# Fitting a nanobody to the loops of a cupredoxin-like domain

A protein surface made mostly of loops poses an awkward chemical problem. Glycines offer little but backbone, while glutamine, asparagine and serine need hydrogen-bond partners to replace the water that a binder displaces. Our site, on an EfeO-type cupredoxin-like domain-containing protein from Lactobacillales, mixes all of these with a few greasy side chains and a lysine.

The target sequence: MNENKQTVNVTVAGGYQPSVIKLKQGVPAEINFKRINDQGCLDVVHSNELGFSEELPVNVTKTVQVPTDQAGEFGFSCGMDMFKGKVEVI

The starting nanobody: EVQLQASGGGLVQPGGSLRLSCAASGIIISDYFMSWYRQAPGKQREVVATINIDGEPQYQDSVEGRFTISRDMAKNTVYLQMNSLKPEDTAVYFCNAVDVSETGTSYWGQGTQVTVSS

The predicted pose of the binder on its target:
């Protein structure tokens, strides 16, 4: 399958790195979350705005698909909504 | 050797303010997630505020609007300004640094006691 896809890797280890993800509108996108330690309430990542919820076991990569049809800023956060990240579609 | 020295705690009345400091050595704080955690008696340690590598602050809902985390790069120090303090904020406050570029190594300070009581 020939895809022009945006793939972003996010390390989860006491927060999200990077915490701000910039994507091009209209180009399919995905985020690979990899949690590398068990600190904090970072065992779940979710976004009502982007429509995903994933458990993040340590050292397991979890991939979410990110809609890019609308420009804007869209949040994602840990299960307790303390640690936050942002997707900017432009 | 990495050291995180937390200070600035004390006894304060409800509605009062305190400023906590976390002086770091052995790391450069801009390369780490820097956080304040707290632990009340009989409870698990919980994250209160973090400042990510980009300098963006994040807060637990119960303290947002009352607490402010910040960094002074020249002093290699992280601060927690705590305003409008409540009895439920009573805890030992710990400074934490997490290295995200390798295995996620975590460093902890010894803690500083904050007591909010009449």
């Amino acid at each position: 399958m020939n895809e022009n896809k945006q793939t972003v890797n996010v390390t989860v280890a006491g927060g999200y790195q990077p915490s701000v993800i910039k994507l091009k509108q209209g180009v399919p996108a995905e985020i690979n979350f990899k949690r590398i330690n068990d600190q904090g309430c970072l065992d779940v990542v979710h976004s009502n705005e982007l429509g995903f919820s994933e458990e993040l076991p340590v050292n397991v990569t979890k991939t979410v698909q990110v809609p890019t049809d609308q420009a804007g800023e869209f949040g994602f956060s840990c299960g307790m909504d303390m640690f936050k990240g942002k997707v900017e579609v432009i | 050797e990495v050291q995180l020295q937390a200070s600035g705690g004390g006894l304060v009345q409800p509605g009062g303010s305190l400023r906590l400091s976390c002086a770091a050595s052995g790391i450069i704080i801009s390369d780490y997630f820097m956080s304040w955690y707290r632990q009340a008696p009989g409870k698990q340690r919980e994250v209160v505020a973090t400042i990510n590598i980009d300098g963006e602050p994040q807060y637990q809902d119960s303290v947002e609007g009352r607490f402010t985390i910040s960094r002074d790069m020249a002093k290699n120090t992280v601060y927690l300004q705590m305003n409008s303090l409540k009895p439920e904020d009573t805890a030992v406050y710990f400074c934490n640094a997490v290295d995200v570029s390798e295995t996620g190594t975590s460093y902890w300070g010894q803690g500083t006691q904050v007591t909010v009581s009449s």

Every structure and binding effect described here is a prediction, with nothing measured. Residues are numbered sequentially along each chain, without an antibody numbering scheme. Replacements are always in the nanobody, and each variant is built on and compared with the baseline, the best design up to that point.

## CDR2 and the neighbouring loops

What happens when I53L and Q58D in CDR2 are combined with T103S in CDR3? Predicted affinity is higher, and this variant becomes the baseline. Where I53 only grazed the target's Q17, L53 rests against it and forms a hydrogen bond to it through its own backbone. D58 keeps the old glutamine's contact with target F83 and its bond to the K84 backbone, but loses the packing against K84. S103, like the threonine before it, just skims target I36.

Nearby, the nanobody's T50 and N52 gain bonds to the backbone of target G14 and Y16. A closer fit along this loop may explain the gain, though no single replacement can claim it.

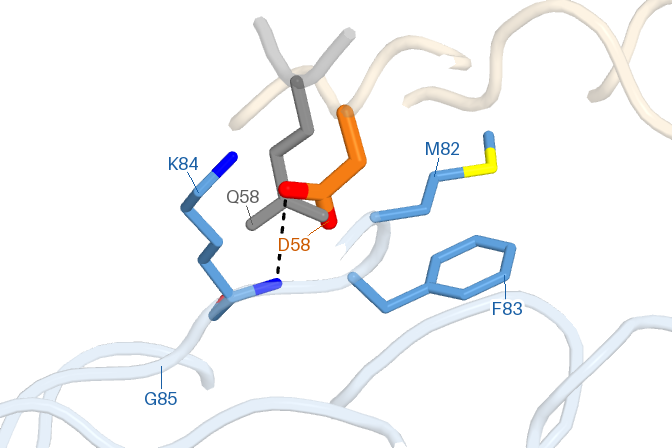
Q58D beside target M82, F83 and K84, with the old side chain in gray, the new one in orange and the target in blue. Throughout, dashed lines are the polar contacts of just the one model drawn; the text goes by what most predictions agree on, which may be fewer bonds.

How does the design respond to F33T in CDR1 with V100N in CDR3? It is predicted to bind far worse, and the model cannot place it reliably on the target. The F33 ring covered the target's loop from A13 to Q17, while V100 only brushed T11 and I36. Trading a broad nonpolar surface for a small polar side chain is a plausible cause, but both positions changed together.

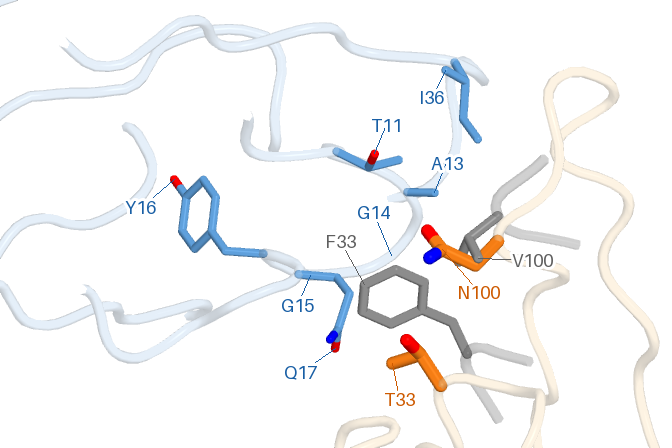
F33T and V100N beside target T11, the A13 to Q17 loop and I36.

What about shortening two side chains, with E56D in CDR2 and V98A in CDR3? Predicted affinity is lower. D56 turns a faint contact with target S19 into a hydrogen bond. V98 lightly touched target A13, N37 and Q39, whereas alanine reaches only Q39. The new bond may not make up for the space left empty.

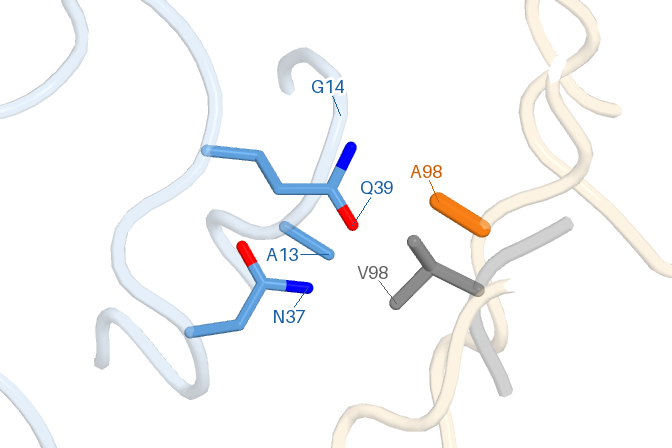
V98A near target A13, G14, N37 and Q39.

How do L53Y, D58W and V98T fare together? This variant is much less likely to bind, by the model, and has no dependable bound structure. Large rings replace the leucine against target Q17 and the aspartate beside F83 and K84, while threonine puts a hydroxyl where valine had a methyl. Either crowding or a buried polar group could be responsible.

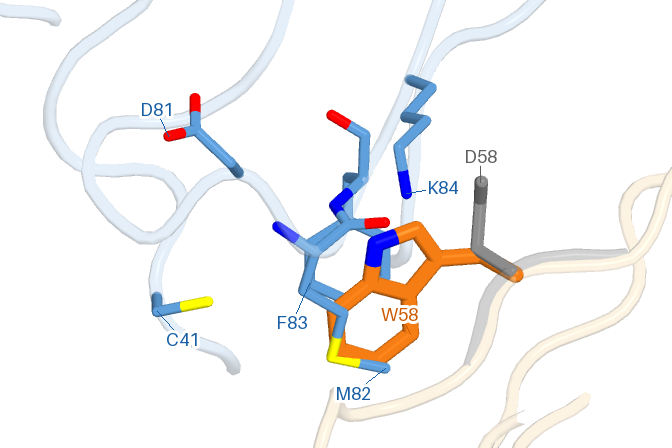
D58W overlaid on the earlier pose, near target M82, F83 and K84.

And N52Y with L53F and V98S? These are predicted to diminish binding sharply, again leaving the placement uncertain. N52 was hydrogen bonded to the target's Y16 backbone, Q17 and S19, an arrangement that a long tyrosine is unlikely to reproduce. The added bulk at 53 and the smaller, polar residue at 98 may also contribute.

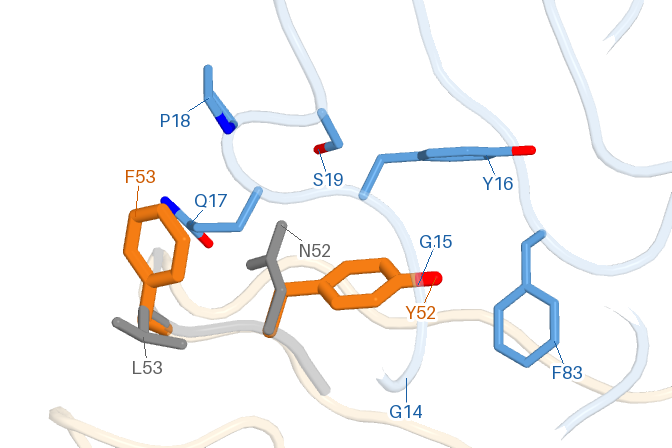
N52Y and L53F overlaid on the earlier pose, along target G14 to S19.

What does pairing T50L with N52D in CDR2 do? Predicted affinity is much higher, and both replacements enter the baseline. L50 gives up threonine's bond to the target's G14 backbone but stays against F83, a natural partner for a hydrocarbon side chain. D52 trades the bonds to target Y16 and Q17 for bonds to both the backbone and side chain of S19, and lies against Q17 and S19.

The surrounding contacts shift too. The nanobody's E56 meets target V20, D58 forms a salt bridge with target K84, and F33 draws away from target A13, Y16 and Q17. The gain may therefore reflect a reseating of CDR2 as a whole.

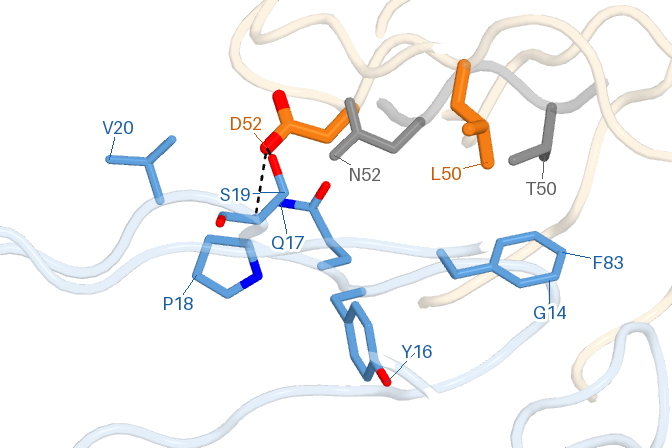
N52D and T50L among target G14, Y16, Q17, S19 and F83.

Does E56M change anything beside target V20? Predicted affinity is about the same, so E56 stays. Methionine leans on the valine just as glutamate did, which suggests that this contact needs only the nonpolar stem that both provide.

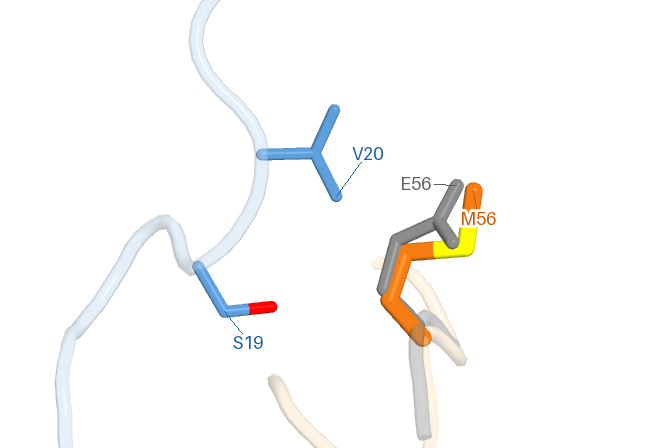
E56M beside target S19 and V20.

## The glycine loop and the residues around it

What comes of F33L in CDR1? The variant is predicted to bind better and becomes the baseline. Phenylalanine lay over target G14 and G15, while leucine touches only G15, and the nanobody's D52 loses its packing against target S19. Lost contacts do not explain a gain. Perhaps a smaller, still nonpolar side chain sits more comfortably against this bare stretch of backbone.

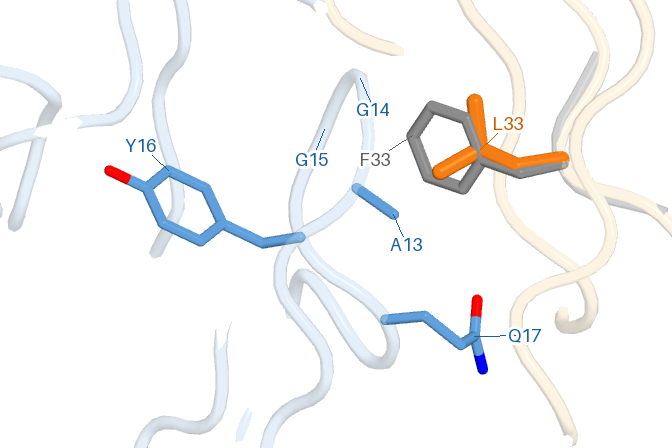
F33L beside the target loop from A13 to Q17.

How does CDR3 take V98Y with D99N? The design is far inferior by the score, with no trustworthy bound arrangement. V98 now nestles against target A13, where tyrosine would need much more room. D99 only skimmed target I36, although losing its charge could affect the nanobody's own loop.

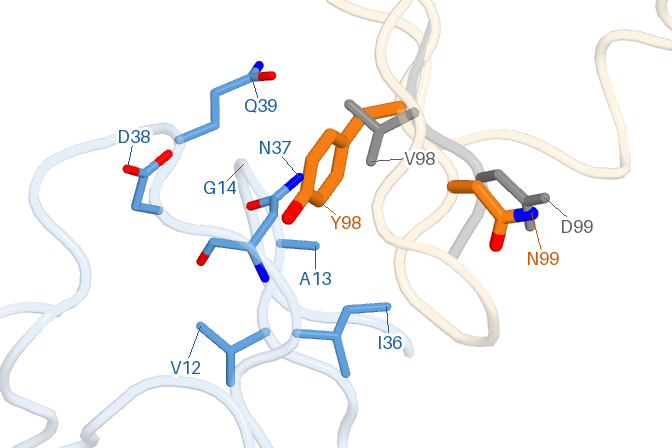
V98Y and D99N overlaid on the earlier pose, near target A13, I36, N37 and Q39.

What about V98N alone? Predicted affinity is far lower, and the model again finds no convincing complex. This time the loss belongs to one position. An amide needs hydrogen-bond partners, and the methyl group of target A13 offers none, so asparagine is probably a poor substitute for valine here.

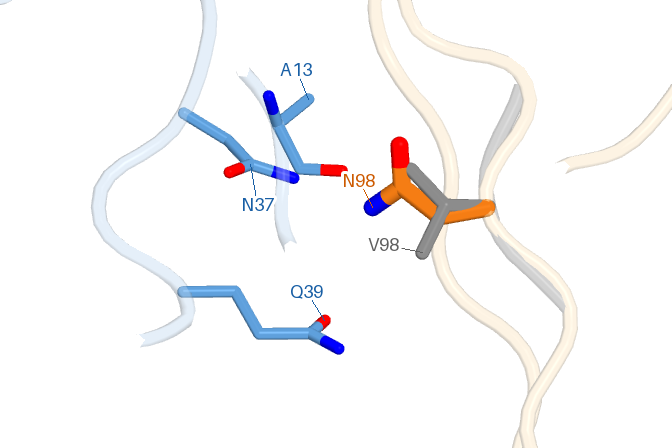
V98N overlaid on the earlier pose, near target A13, N37 and Q39.

Does the extra methyl of S35T in CDR1 matter? Predicted binding is essentially unchanged, and the baseline keeps serine. Both residues only graze target G14, so the methyl seems to find nothing useful to touch.

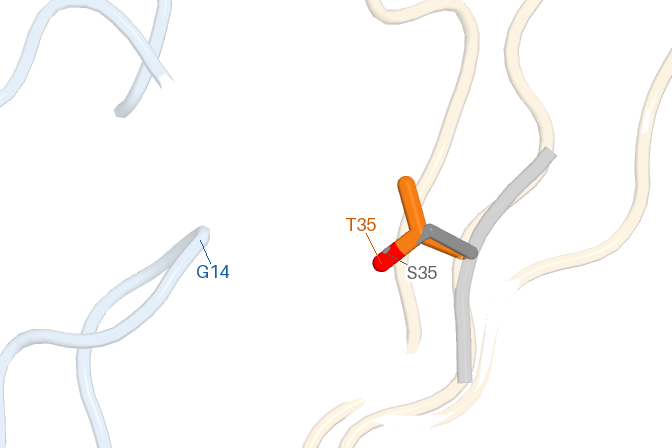
S35T beside target G14.

What happens with E102L in CDR3? The two designs are about level by the score, and E102 remains. Leucine could in principle pair with the target's nonpolar I36, but it stays at the fringe of that residue, as glutamate did.

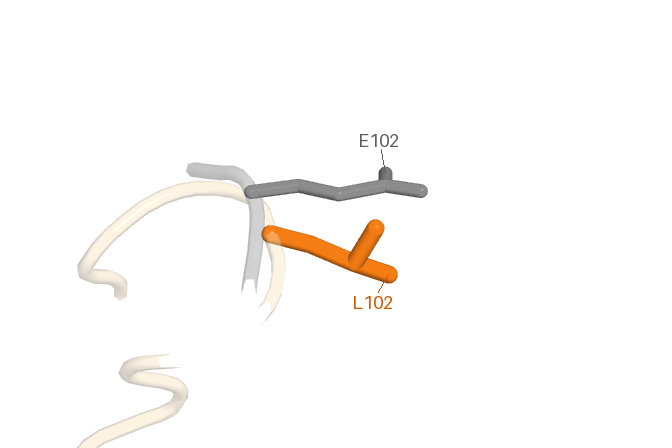
E102L, with no target residue close enough to be drawn.

What does reverting position 52 with D52N do? Predicted affinity holds steady, so D52 is retained. Aspartate bonded to target S19 through both backbone and side chain, while asparagine bonds to the Y16 backbone, Q17 and S19. The nanobody's D54 also gains a bond to Q17. Either small polar residue seems to serve, hinting that T50L drove much of the earlier paired gain, although position 33 has changed since then.

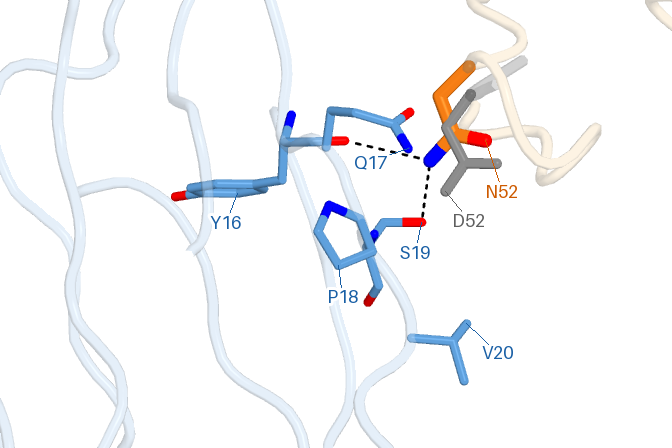
D52N beside target Y16, Q17 and S19.

## CDR3 at N37 and Q39, and CDR2 at K84

How do Y59L, E102S and G104L work in combination? The variant is predicted to bind far worse and cannot be positioned with confidence. The nanobody's Y59 and G104 used their backbones to bond with target K84 and N37, respectively, while E102 was peripheral. Backbone bonds depend on local shape, and glycine allows conformations that leucine resists. That makes G104L a suspect, though it is not tested alone.

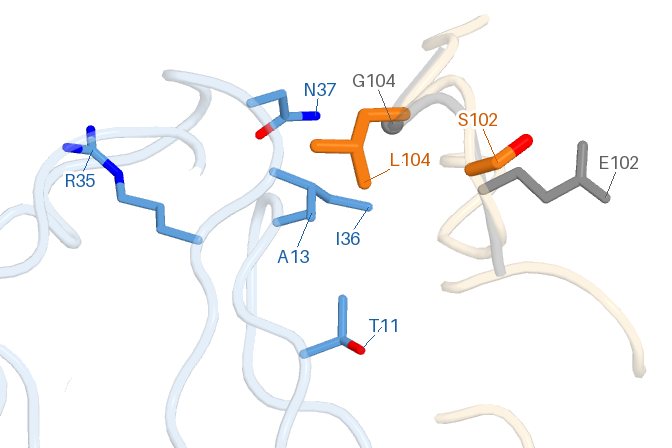
G104L and E102S overlaid on the earlier pose, near target R35, I36 and N37.

What is the effect of N96H in CDR3? It is predicted to diminish binding. Histidine preserves asparagine's hydrogen bond to target Q39, but the nanobody's framework residue Y37 loses its own bond to that glutamine. The larger ring probably disturbs a shared network, so keeping one residue's contact is not enough.

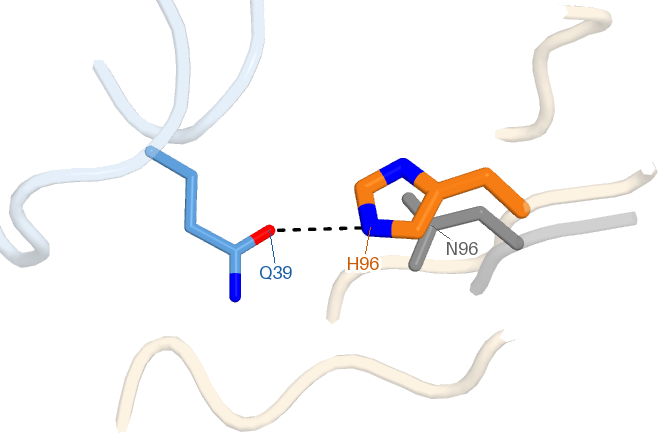
N96H beside target Q39.

How about V98L, which adds a single carbon? Predicted affinity is much lower. Leucine keeps valine's contact with target A13 and also presses against Q39. The extra reach may crowd a glutamine that other nanobody residues hold by hydrogen bonds. Together with V98N, this suggests that position 98 needs valine's compact shape as well as its nonpolar character.

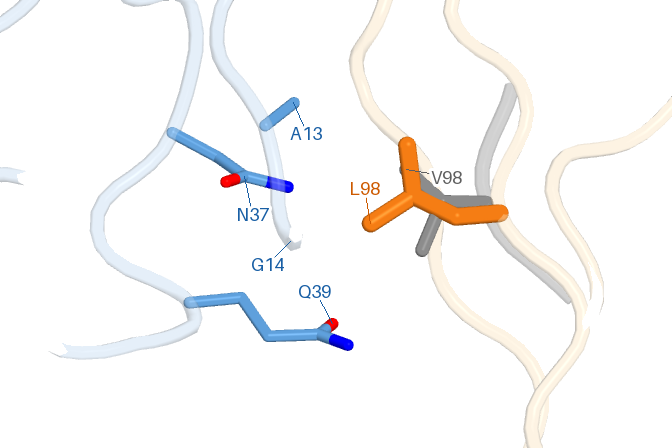
V98L near target A13, N37 and Q39.

What follows from combining L33F, D52N and D58S? The design is far less likely to bind, by the model. F33 again covers target G14 and G15, and N52 bonds to the side chain of target S19 but not its backbone. S58 hardly reaches target K84, losing aspartate's salt bridge, backbone bond and packing. The nanobody's Y59 also lets go of K84, and V100 leaves target Q17.

Since D52N alone made little difference, the likely causes are the weakened hold on K84 and the return of the less favored phenylalanine.

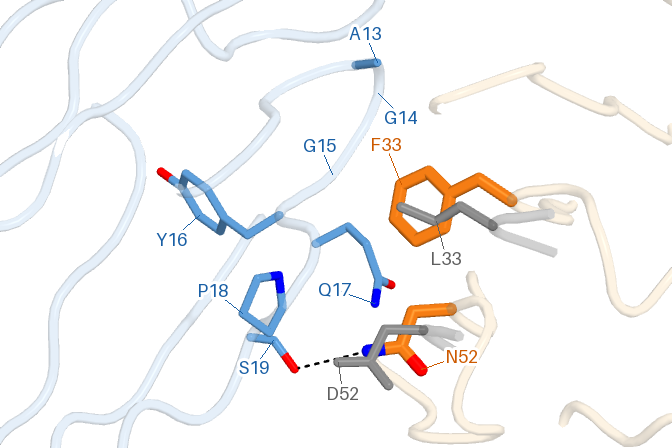
D52N and L33F along the target loop from A13 to S19.

## The polar contacts and the F83 patch

What do D52A and S106E do together? Predicted affinity is far lower, and no reliable complex emerges. Alanine cannot make the side-chain hydrogen bonds that D52 offered target S19. In CDR3, a long, charged glutamate replaces the serine that bonded to target Q39. Two separate polar contacts are put at risk, and their effects cannot be told apart.

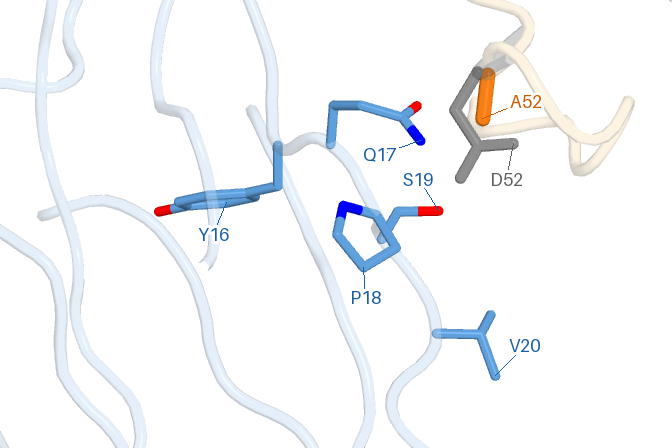
D52A overlaid on the earlier pose, near target Y16, Q17 and S19.

How does the design fare with S35A, L50F and L53H? It is predicted to bind worse, so the baseline stands. A35 loses serine's faint touch on target G14. F50 keeps leucine's contact with target F83 and spreads to G15 and S19, while H53 preserves both the packing and the backbone bond with target Q17. The contacts give no clear reason for the loss, though the rings may fit less comfortably than the leucines.

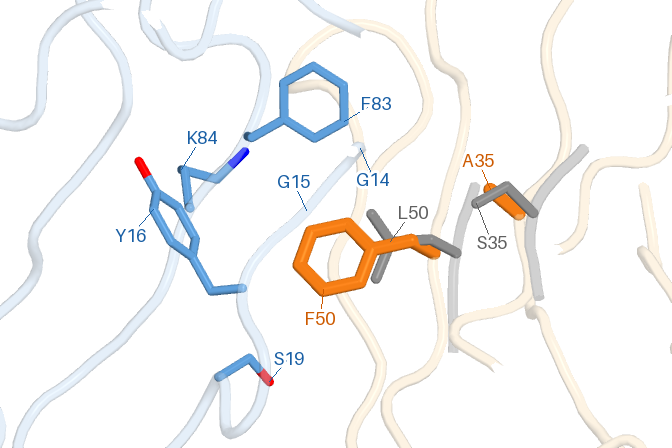
L50F and S35A near target G14, G15, S19 and F83.

## The interface as a whole

The best design is the baseline reached with F33L, which also carries T50L, N52D, I53L, Q58D and T103S. It is predicted to bind far better than the starting nanobody, and its modelled interface is confident.

Its sequence: EVQLQASGGGLVQPGGSLRLSCAASGIIISDYLMSWYRQAPGKQREVVALIDLDGEPDYQDSVEGRFTISRDMAKNTVYLQMNSLKPEDTAVYFCNAVDVSESGTSYWGQGTQVTVSS

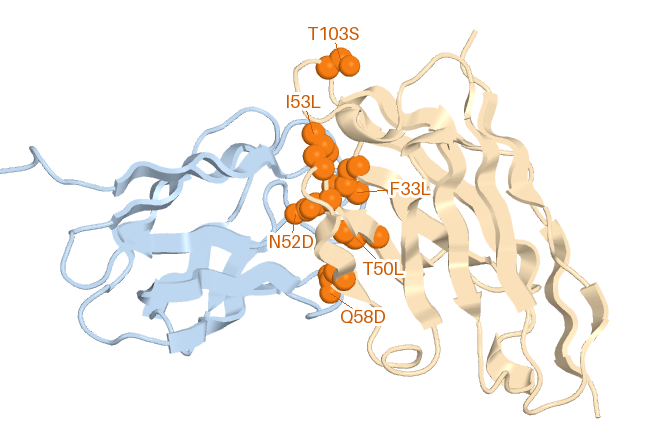
The final complex, with the target in pale blue, the nanobody in pale orange and the side chains that differ from the start as orange spheres.

The predictions favor modestly sized nonpolar side chains at the heart of this site: the nanobody's L33 over target G15, V47 and L50 at the M82 and F83 patch, L53 against Q17, and above all V98 against A13. Around them, the favored pattern is polar. Aspartate or asparagine at nanobody position 52 serves target S19, D58 and framework D61 pair with the charge of target K84, and Y37, N96 and S106 share target Q39. The backbones of nanobody Y59 and G104 reach target K84 and N37. Nanobody positions 35, 56 and 102 tolerate the single replacements tried, with no predicted gain.

The same predictions argue against changing valine at 98, crowding the partners of target Q39, or giving up the polar contacts with S19 and K84. Every variant that introduces an aromatic ring is predicted to bind worse, although most carry other replacements too. In the model, this target favors compact side chains that leave its hydrogen bonds intact, even where a larger one would touch more of its surface.